# Designing a minibinder against aspartate carbamoyltransferase

The target is the aspartate carbamoyltransferase catalytic subunit of Xanthomonas oryzae pv. oryzae.

Target sequence: MTTMQLDSDGRLRHLLTLEGVPRTTLLQLLDRAGQIRDAAVGRVGKRSVLAGTAVCTLFFEPSTRTRSSFHLAAQRLGADVLNFDASTSSTRKGETARDTLKNLEAMGVRGFVVRHPDDGAVKALAAAAGEGTALINAGDGRSAHPTQGLLDMLTLRQAKGTDFSKLKVVIVGDVKHSRVARSDLHALRTLGAGEIRVCGPASLLPDDGILEGCVVGQDFDAMLEGADALMMLRLQRERMEEGLVPSLEQYHTEYGLTRERLARAGHDAAVLHPGPINRGVEITDEVADGAQSCVLRQVANGVAVRMAVLETLLG

Starting binder: DRERIRRELHRAVRRYFRLNREERRIEERAERNGGSRRDREELRRIRRELERLQREISRLFQEWWRAR

Predicted complex (target, then binder):
Amino acid sequence: MTTMQLDSDGRLRHLLTLEGVPRTTLLQLLDRAGQIRDAAVGRVGKRSVLAGTAVCTLFFEPSTRTRSSFHLAAQRLGADVLNFDASTSSTRKGETARDTLKNLEAMGVRGFVVRHPDDGAVKALAAAAGEGTALINAGDGRSAHPTQGLLDMLTLRQAKGTDFSKLKVVIVGDVKHSRVARSDLHALRTLGAGEIRVCGPASLLPDDGILEGCVVGQDFDAMLEGADALMMLRLQRERMEEGLVPSLEQYHTEYGLTRERLARAGHDAAVLHPGPINRGVEITDEVADGAQSCVLRQVANGVAVRMAVLETLLG
Amino acid sequence: DRERIRRELHRAVRRYFRLNREERRIEERAERNGGSRRDREELRRIRRELERLQREISRLFQEWWRAR
Repeated sequence: MTTMQLDSDGRLRHLLTLEGVPRTTLLQLLDRAGQIRDAAVGRVGKRSVLAGTAVCTLFFEPSTRTRSSFHLAAQRLGADVLNFDASTSSTRKGETARDTLKNLEAMGVRGFVVRHPDDGAVKALAAAAGEGTALINAGDGRSAHPTQGLLDMLTLRQAKGTDFSKLKVVIVGDVKHSRVARSDLHALRTLGAGEIRVCGPASLLPDDGILEGCVVGQDFDAMLEGADALMMLRLQRERMEEGLVPSLEQYHTEYGLTRERLARAGHDAAVLHPGPINRGVEITDEVADGAQSCVLRQVANGVAVRMAVLETLLG
Repeated sequence: DRERIRRELHRAVRRYFRLNREERRIEERAERNGGSRRDREELRRIRRELERLQREISRLFQEWWRAR
């Protein structure tokens, strides 16, 4: 059998991507994460759901923030957690990742949180995994970041309500190279978002069909009209070196979210950014730290979402 | 060789998990009784050893990958 996210009973076995995740499954994960957030009321209580279960964070690409969030989530569920950073290795071949997976499986690890620089690498690892093993994709290339997509949806639900059919969302920036944007697009479609707008320089907009059904454009000021939420993306320095963006200063002028631009969006528009933020580039300090910013809420929701996912896959 | 590294890795990982479980037992005991000085000192010792083992495990995997 091909390695699928769903087992023969239709239950989630792995979380590799939000593409093709049933609406009911997505809603169940969000509802559970919301319950975890509500029950904590400023702290998350101790749980023993994963007592006796070993989980490994297996990262071939560095990310202190995402690794720490998964570690905390697993720890709060009572799991034994091994962190493993392979990002400094000169060898990132699929064979090396598969060998690591199989060795740790033999040692009793049942859950793997995997980040990898190559598209599809986590799916390939899932294909090699044994029956009792669950993989969670913590980001692979430009392809997927499913728990980020989930936490962004929980954040939108909290800020704008559970009915997405009236929601106008703008995703702004380097969408072409963003696994976060791709995951958000899949989730927004599954949840029935009323209008999805995608904005950025032509050089940073994908042409592989992911934007079908979206309102696509390059004029950020035009895209702000009536927007209920703005999902800002990090601009990486490599874009200038590759000649895709002329300068950080020009990018900020054309696509930076300032207080003035935010005021032109819809009433009380929510501002999201998955982080890390290039302050003064895609978003100003004033907005990132302002009253409409959901950045800190996204961080807190990330732990709850990752707890819900770990509980669902391993509990 | 590669088989030697695998055996060392297995021993380190199993010890790591045993200490992880012991850490949890002490944390649960400390929570029940308000956290004695002995419990806090033992937790600090275990956590230092967990950090050492985590670094050792990472090094052993890198050696494993470099070996054929």

All structures and changes in binding described here are computed predictions, untested by experiment.

## V13F and R24S

Both edits fall in the binder's first helix. V13 rests against target M107, while R24 forms a salt bridge with target D80 and hydrogen bonds to the backbone of G78 and A79.

The mutant ranks far lower than the starting design, which remains the template, meaning the best design so far. No reliable complex emerges. Phenylalanine may be too bulky, and serine lacks arginine's reach and charge, but either edit could be responsible.

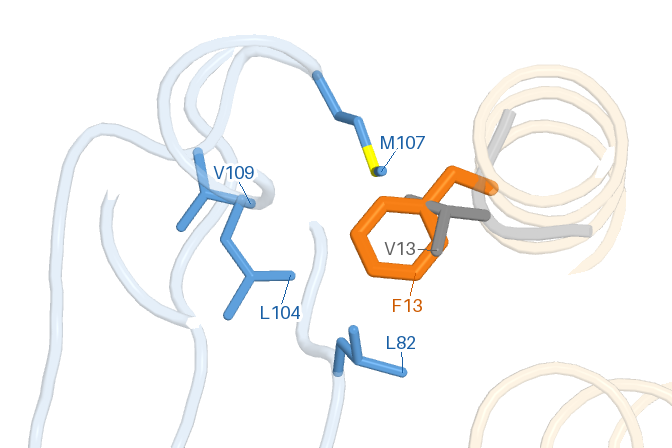
V13F near target L82, L104, M107 and V109, with the old side chain gray, the new one orange and target residues blue. Here and below, any dashes link polar atoms that lie close in one sampled model; the text goes by what most predictions agree on, which may be fewer bonds.

## F17N

Binder F17, in the first helix, lies against target A54, D80, L82 and V109.

Asparagine here is predicted to weaken binding greatly, and the template stays. The mutant cannot be placed with confidence, probably because a small polar amide is a poor replacement for an aromatic ring on this mostly nonpolar patch.

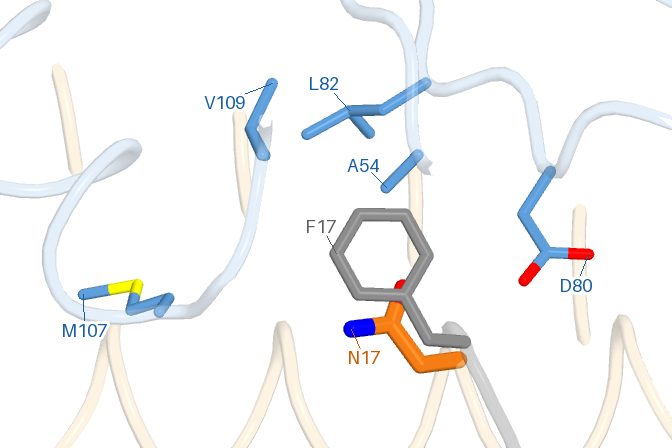
F17N laid onto the template's pose, near target A54, D80, L82 and V109.

## E28K and F61R

Binder E28, in the first helix, grazes target K46. F61, in the second, nestles against target F84, T100 and L104.

This pair is predicted to bind much worse and is dropped. Its binding mode is uncertain. Putting a charge into the hydrophobic site of F61 seems the likelier cause, although E28K also brings a positive charge near a target lysine.

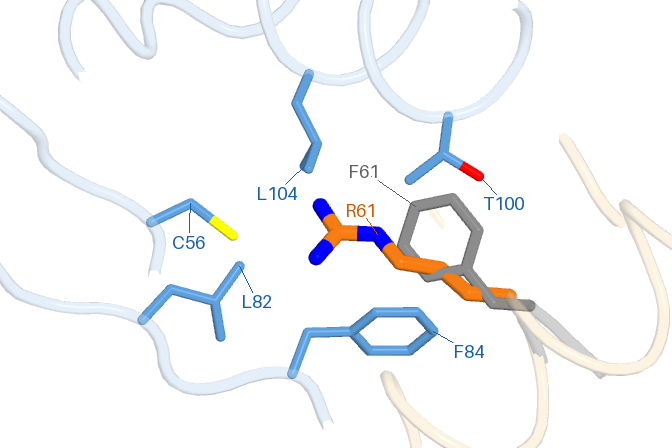
F61R laid onto the template's pose, near target F84, T100 and L104.

## R2K

Binder R2, at the start of the first helix, only brushes target D99.

The ranking is essentially unchanged, so arginine stays. Lysine keeps the charge but makes no lasting contact, suggesting that the original one contributes little.

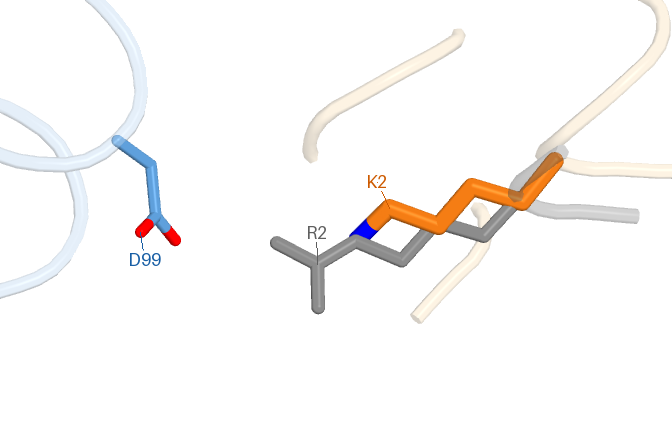
R2K beside target D99.

## E31K

This edit reverses the charge of binder E31, a first-helix residue in marginal contact with target K46.

Predicted binding holds about level, and the edit is not kept. The lysine finds no steady partner. Any attraction between E31 and K46 appears to matter little in this template.

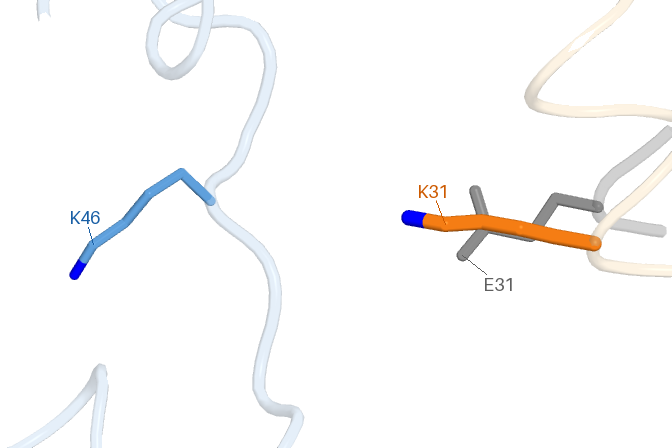
E31K beside target K46.

## E28H

Binder E28, with its faint contact to target K46, now changes alone.

The mutant ranks alongside the template, which is retained. Histidine does not engage the target consistently. The acid thus seems dispensable, which fits F61R causing the earlier loss, though histidine does not test a full positive charge.

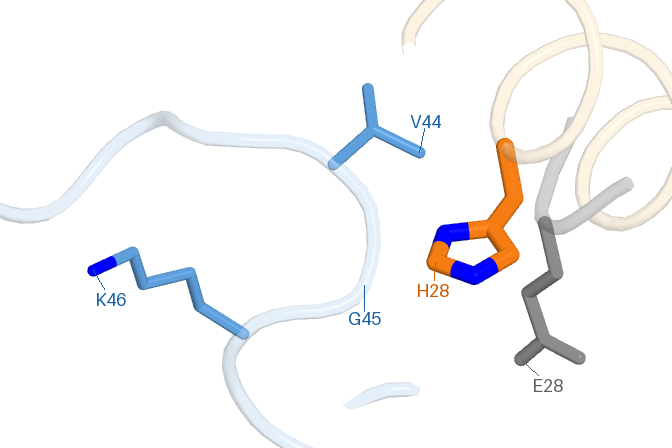
E28H near target V44, G45 and K46.

## S58V

Binder S58 sits in the second helix, just within reach of target F84 and D85.

The edit is predicted to strengthen binding, and this mutant becomes the template. V58 settles against target F84, while binder L9 loses its contact with target M107. Valine's methyl groups probably suit the aromatic ring better than serine's hydroxyl does.

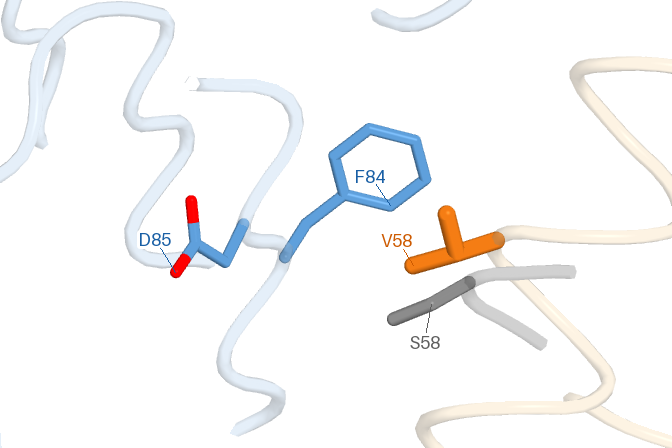
S58V beside target F84 and D85.

## R6F and F17N

In the current template, binder R6 in the first helix lightly touches target N103. F17 still covers target A54, D80, L82 and V109.

The combination ranks far lower and is discarded, with no trustworthy pose to inspect. F17N alone caused a similar drop, so we learn little about R6F except that it does not compensate.

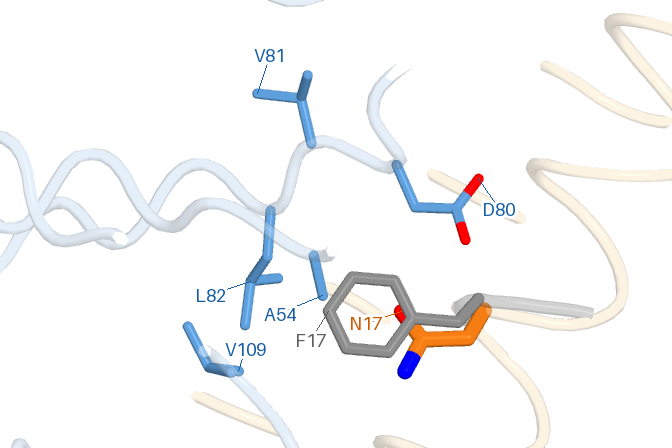
F17N laid onto the template's pose, near target A54, D80, L82 and V109.

## Y16F

This edit removes the hydroxyl of binder Y16, in the first helix. Here the tyrosine leans on target L82 and hydrogen bonds to the backbone of V81.

The mutant is predicted to bind worse, so tyrosine stays. Phenylalanine contacts both target residues but makes no hydrogen bond. A plausible reading is that a large ring beside this strand is less favorable without a polar group to satisfy the backbone.

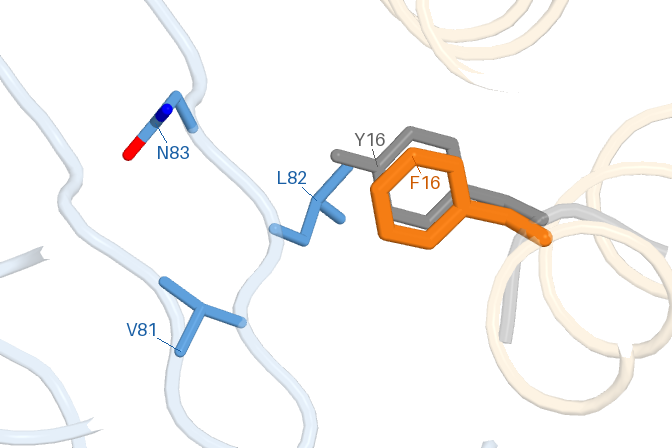
Y16F beside target V81, L82 and N83.

## Q54E

Binder Q54, in the second helix, lies against target N83.

Glutamate ranks higher and joins S58V in the template. It makes only slight contact with N83, so the contacts do not explain the gain. An acid might stabilize this arginine-rich binder, but that is conjecture.

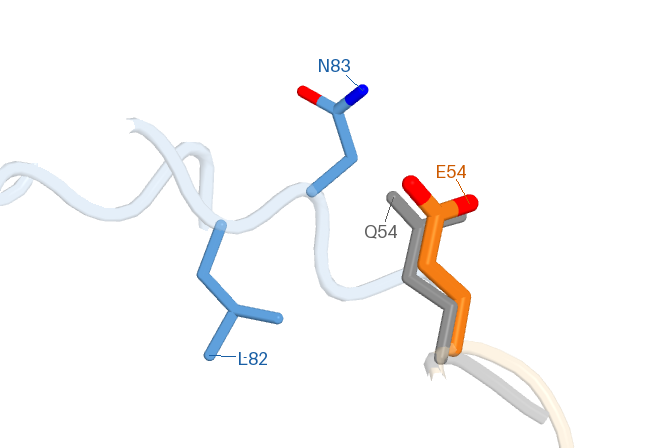
Q54E beside target L82 and N83.

## Y16M and F61N

Binder Y16 touches target L82 and bonds to the V81 backbone. F61 is surrounded by target F84, T100, N103 and L104.

Replacing both rings is predicted to weaken binding severely, and neither edit is kept. No dependable complex is found. The effects cannot be separated, but both mutants with a polar residue at binder position 61 fare badly, suggesting that this site needs a hydrophobic group.

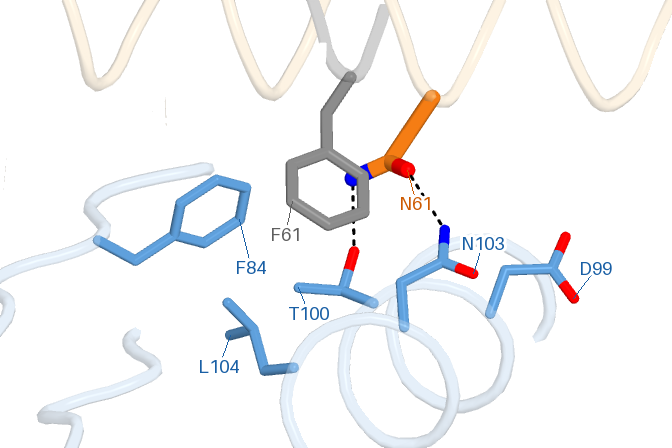
F61N near target F84, T100, N103 and L104.

## L9I and H10A

Binder L9 and H10 are neighbors in the first helix, and both contact target M107 in this template.

The mutant is predicted to bind better, and both edits carry forward. Isoleucine and alanine each keep the contact with M107. Compact nonpolar surfaces may fit the methionine better than a pair containing histidine, and alanine favors helices, but neither edit is tested alone.

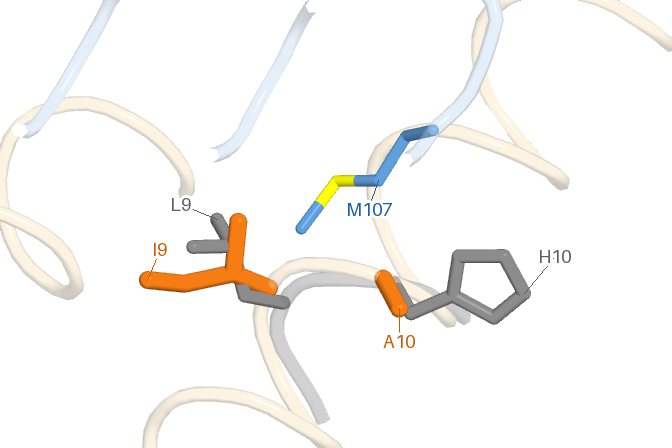
L9I and H10A beside target M107.

## I26V

Binder I26, in the first helix, has no persistent contact with the target.

Shortening it leaves the ranking much the same, and the template keeps isoleucine. Valine also stays clear of the target, so this conservative edit probably leaves the interface undisturbed.

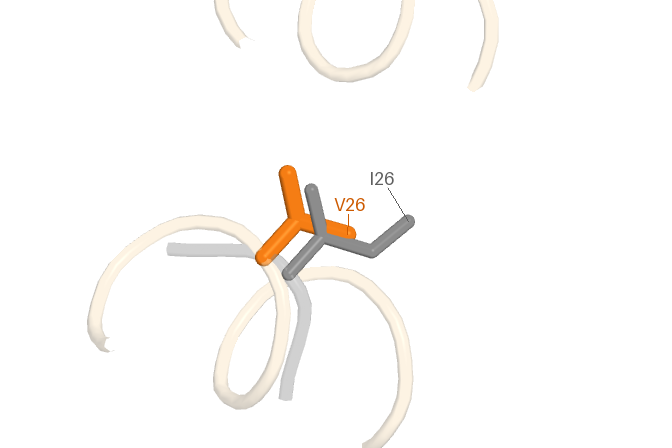
I26V, with no target residue close enough to draw.

## R6L and Y16V

In this template, binder R6 hydrogen bonds to target N103. Y16 rests on target L82 but no longer shows its bond to V81.

The pair ranks higher and becomes the template. L6 skims target N103 and M107, and V16 keeps the contact with L82. Elsewhere, binder N20 meets target D80, and binder R24 and E54 gain hydrogen bonds to the backbone of target G78 and N83, respectively. Binder F17 loses contact with target L82, and binder R21 no longer lies snugly against target D80.

Unlike phenylalanine, the small valine may let the helix reseat so that other residues reach the target backbone. The gain could also come from R6L.

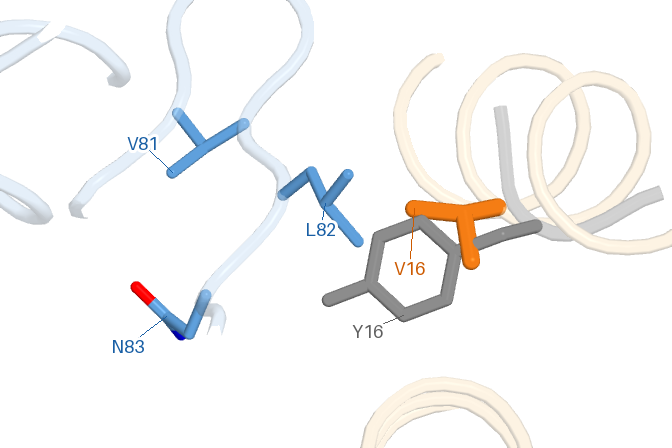
Y16V beside target V81, L82 and N83.

## The resulting design

The best design carries R6L, L9I, H10A, Y16V, Q54E and S58V. It ranks far higher than the starting binder, and its interface is predicted with confidence.

Final binder: DRERILREIARAVRRVFRLNREERRIEERAERNGGSRRDREELRRIRRELERLEREIVRLFQEWWRAR

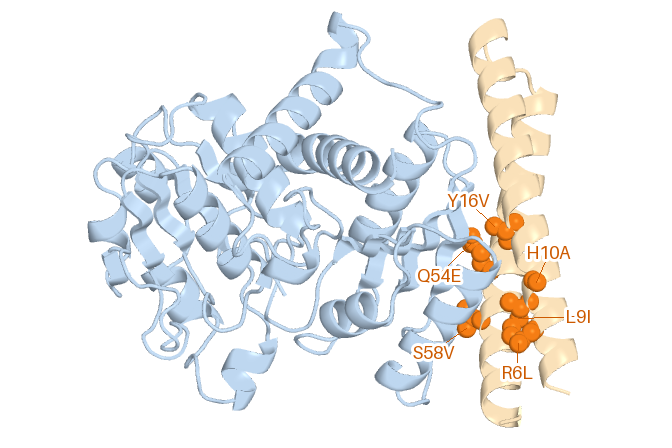
The final complex, with the target pale blue, the binder pale orange and side chains that differ from the start as orange spheres.

## What the predictions favor

The predictions favor aromatic anchors on both binder helices: F17 against target A54 and D80, and F61 among target F84, T100, N103 and L104. Every mutant that puts a polar residue at either position ranks far lower, though only position 17 is tested alone.

Around these anchors, modest nonpolar side chains do well: binder V58 against target F84, and, in paired edits, I9 and A10 against target M107 and V16 against target L82. Binder I57, W64 and W65 add untested contacts with target F84, D99 and T96, respectively.

Polar residues complete the modelled interface. Binder R21 and R24 form salt bridges with target D80, and binder R24, N20 and E54 hydrogen bond to the target backbone at G78 and A79, V81, and N83, respectively. Glutamate is preferred to glutamine at position 54. Binder E23 bonds to target Q75 and binder E31 pairs with target R47, although the edits tried at binder positions 2, 26, 28 and 31 make little difference on their own.

The predictions argue against polar replacements for the anchors, against phenylalanine in place of tyrosine at binder position 16, and against combining a bulky residue at position 13 with the loss of R24.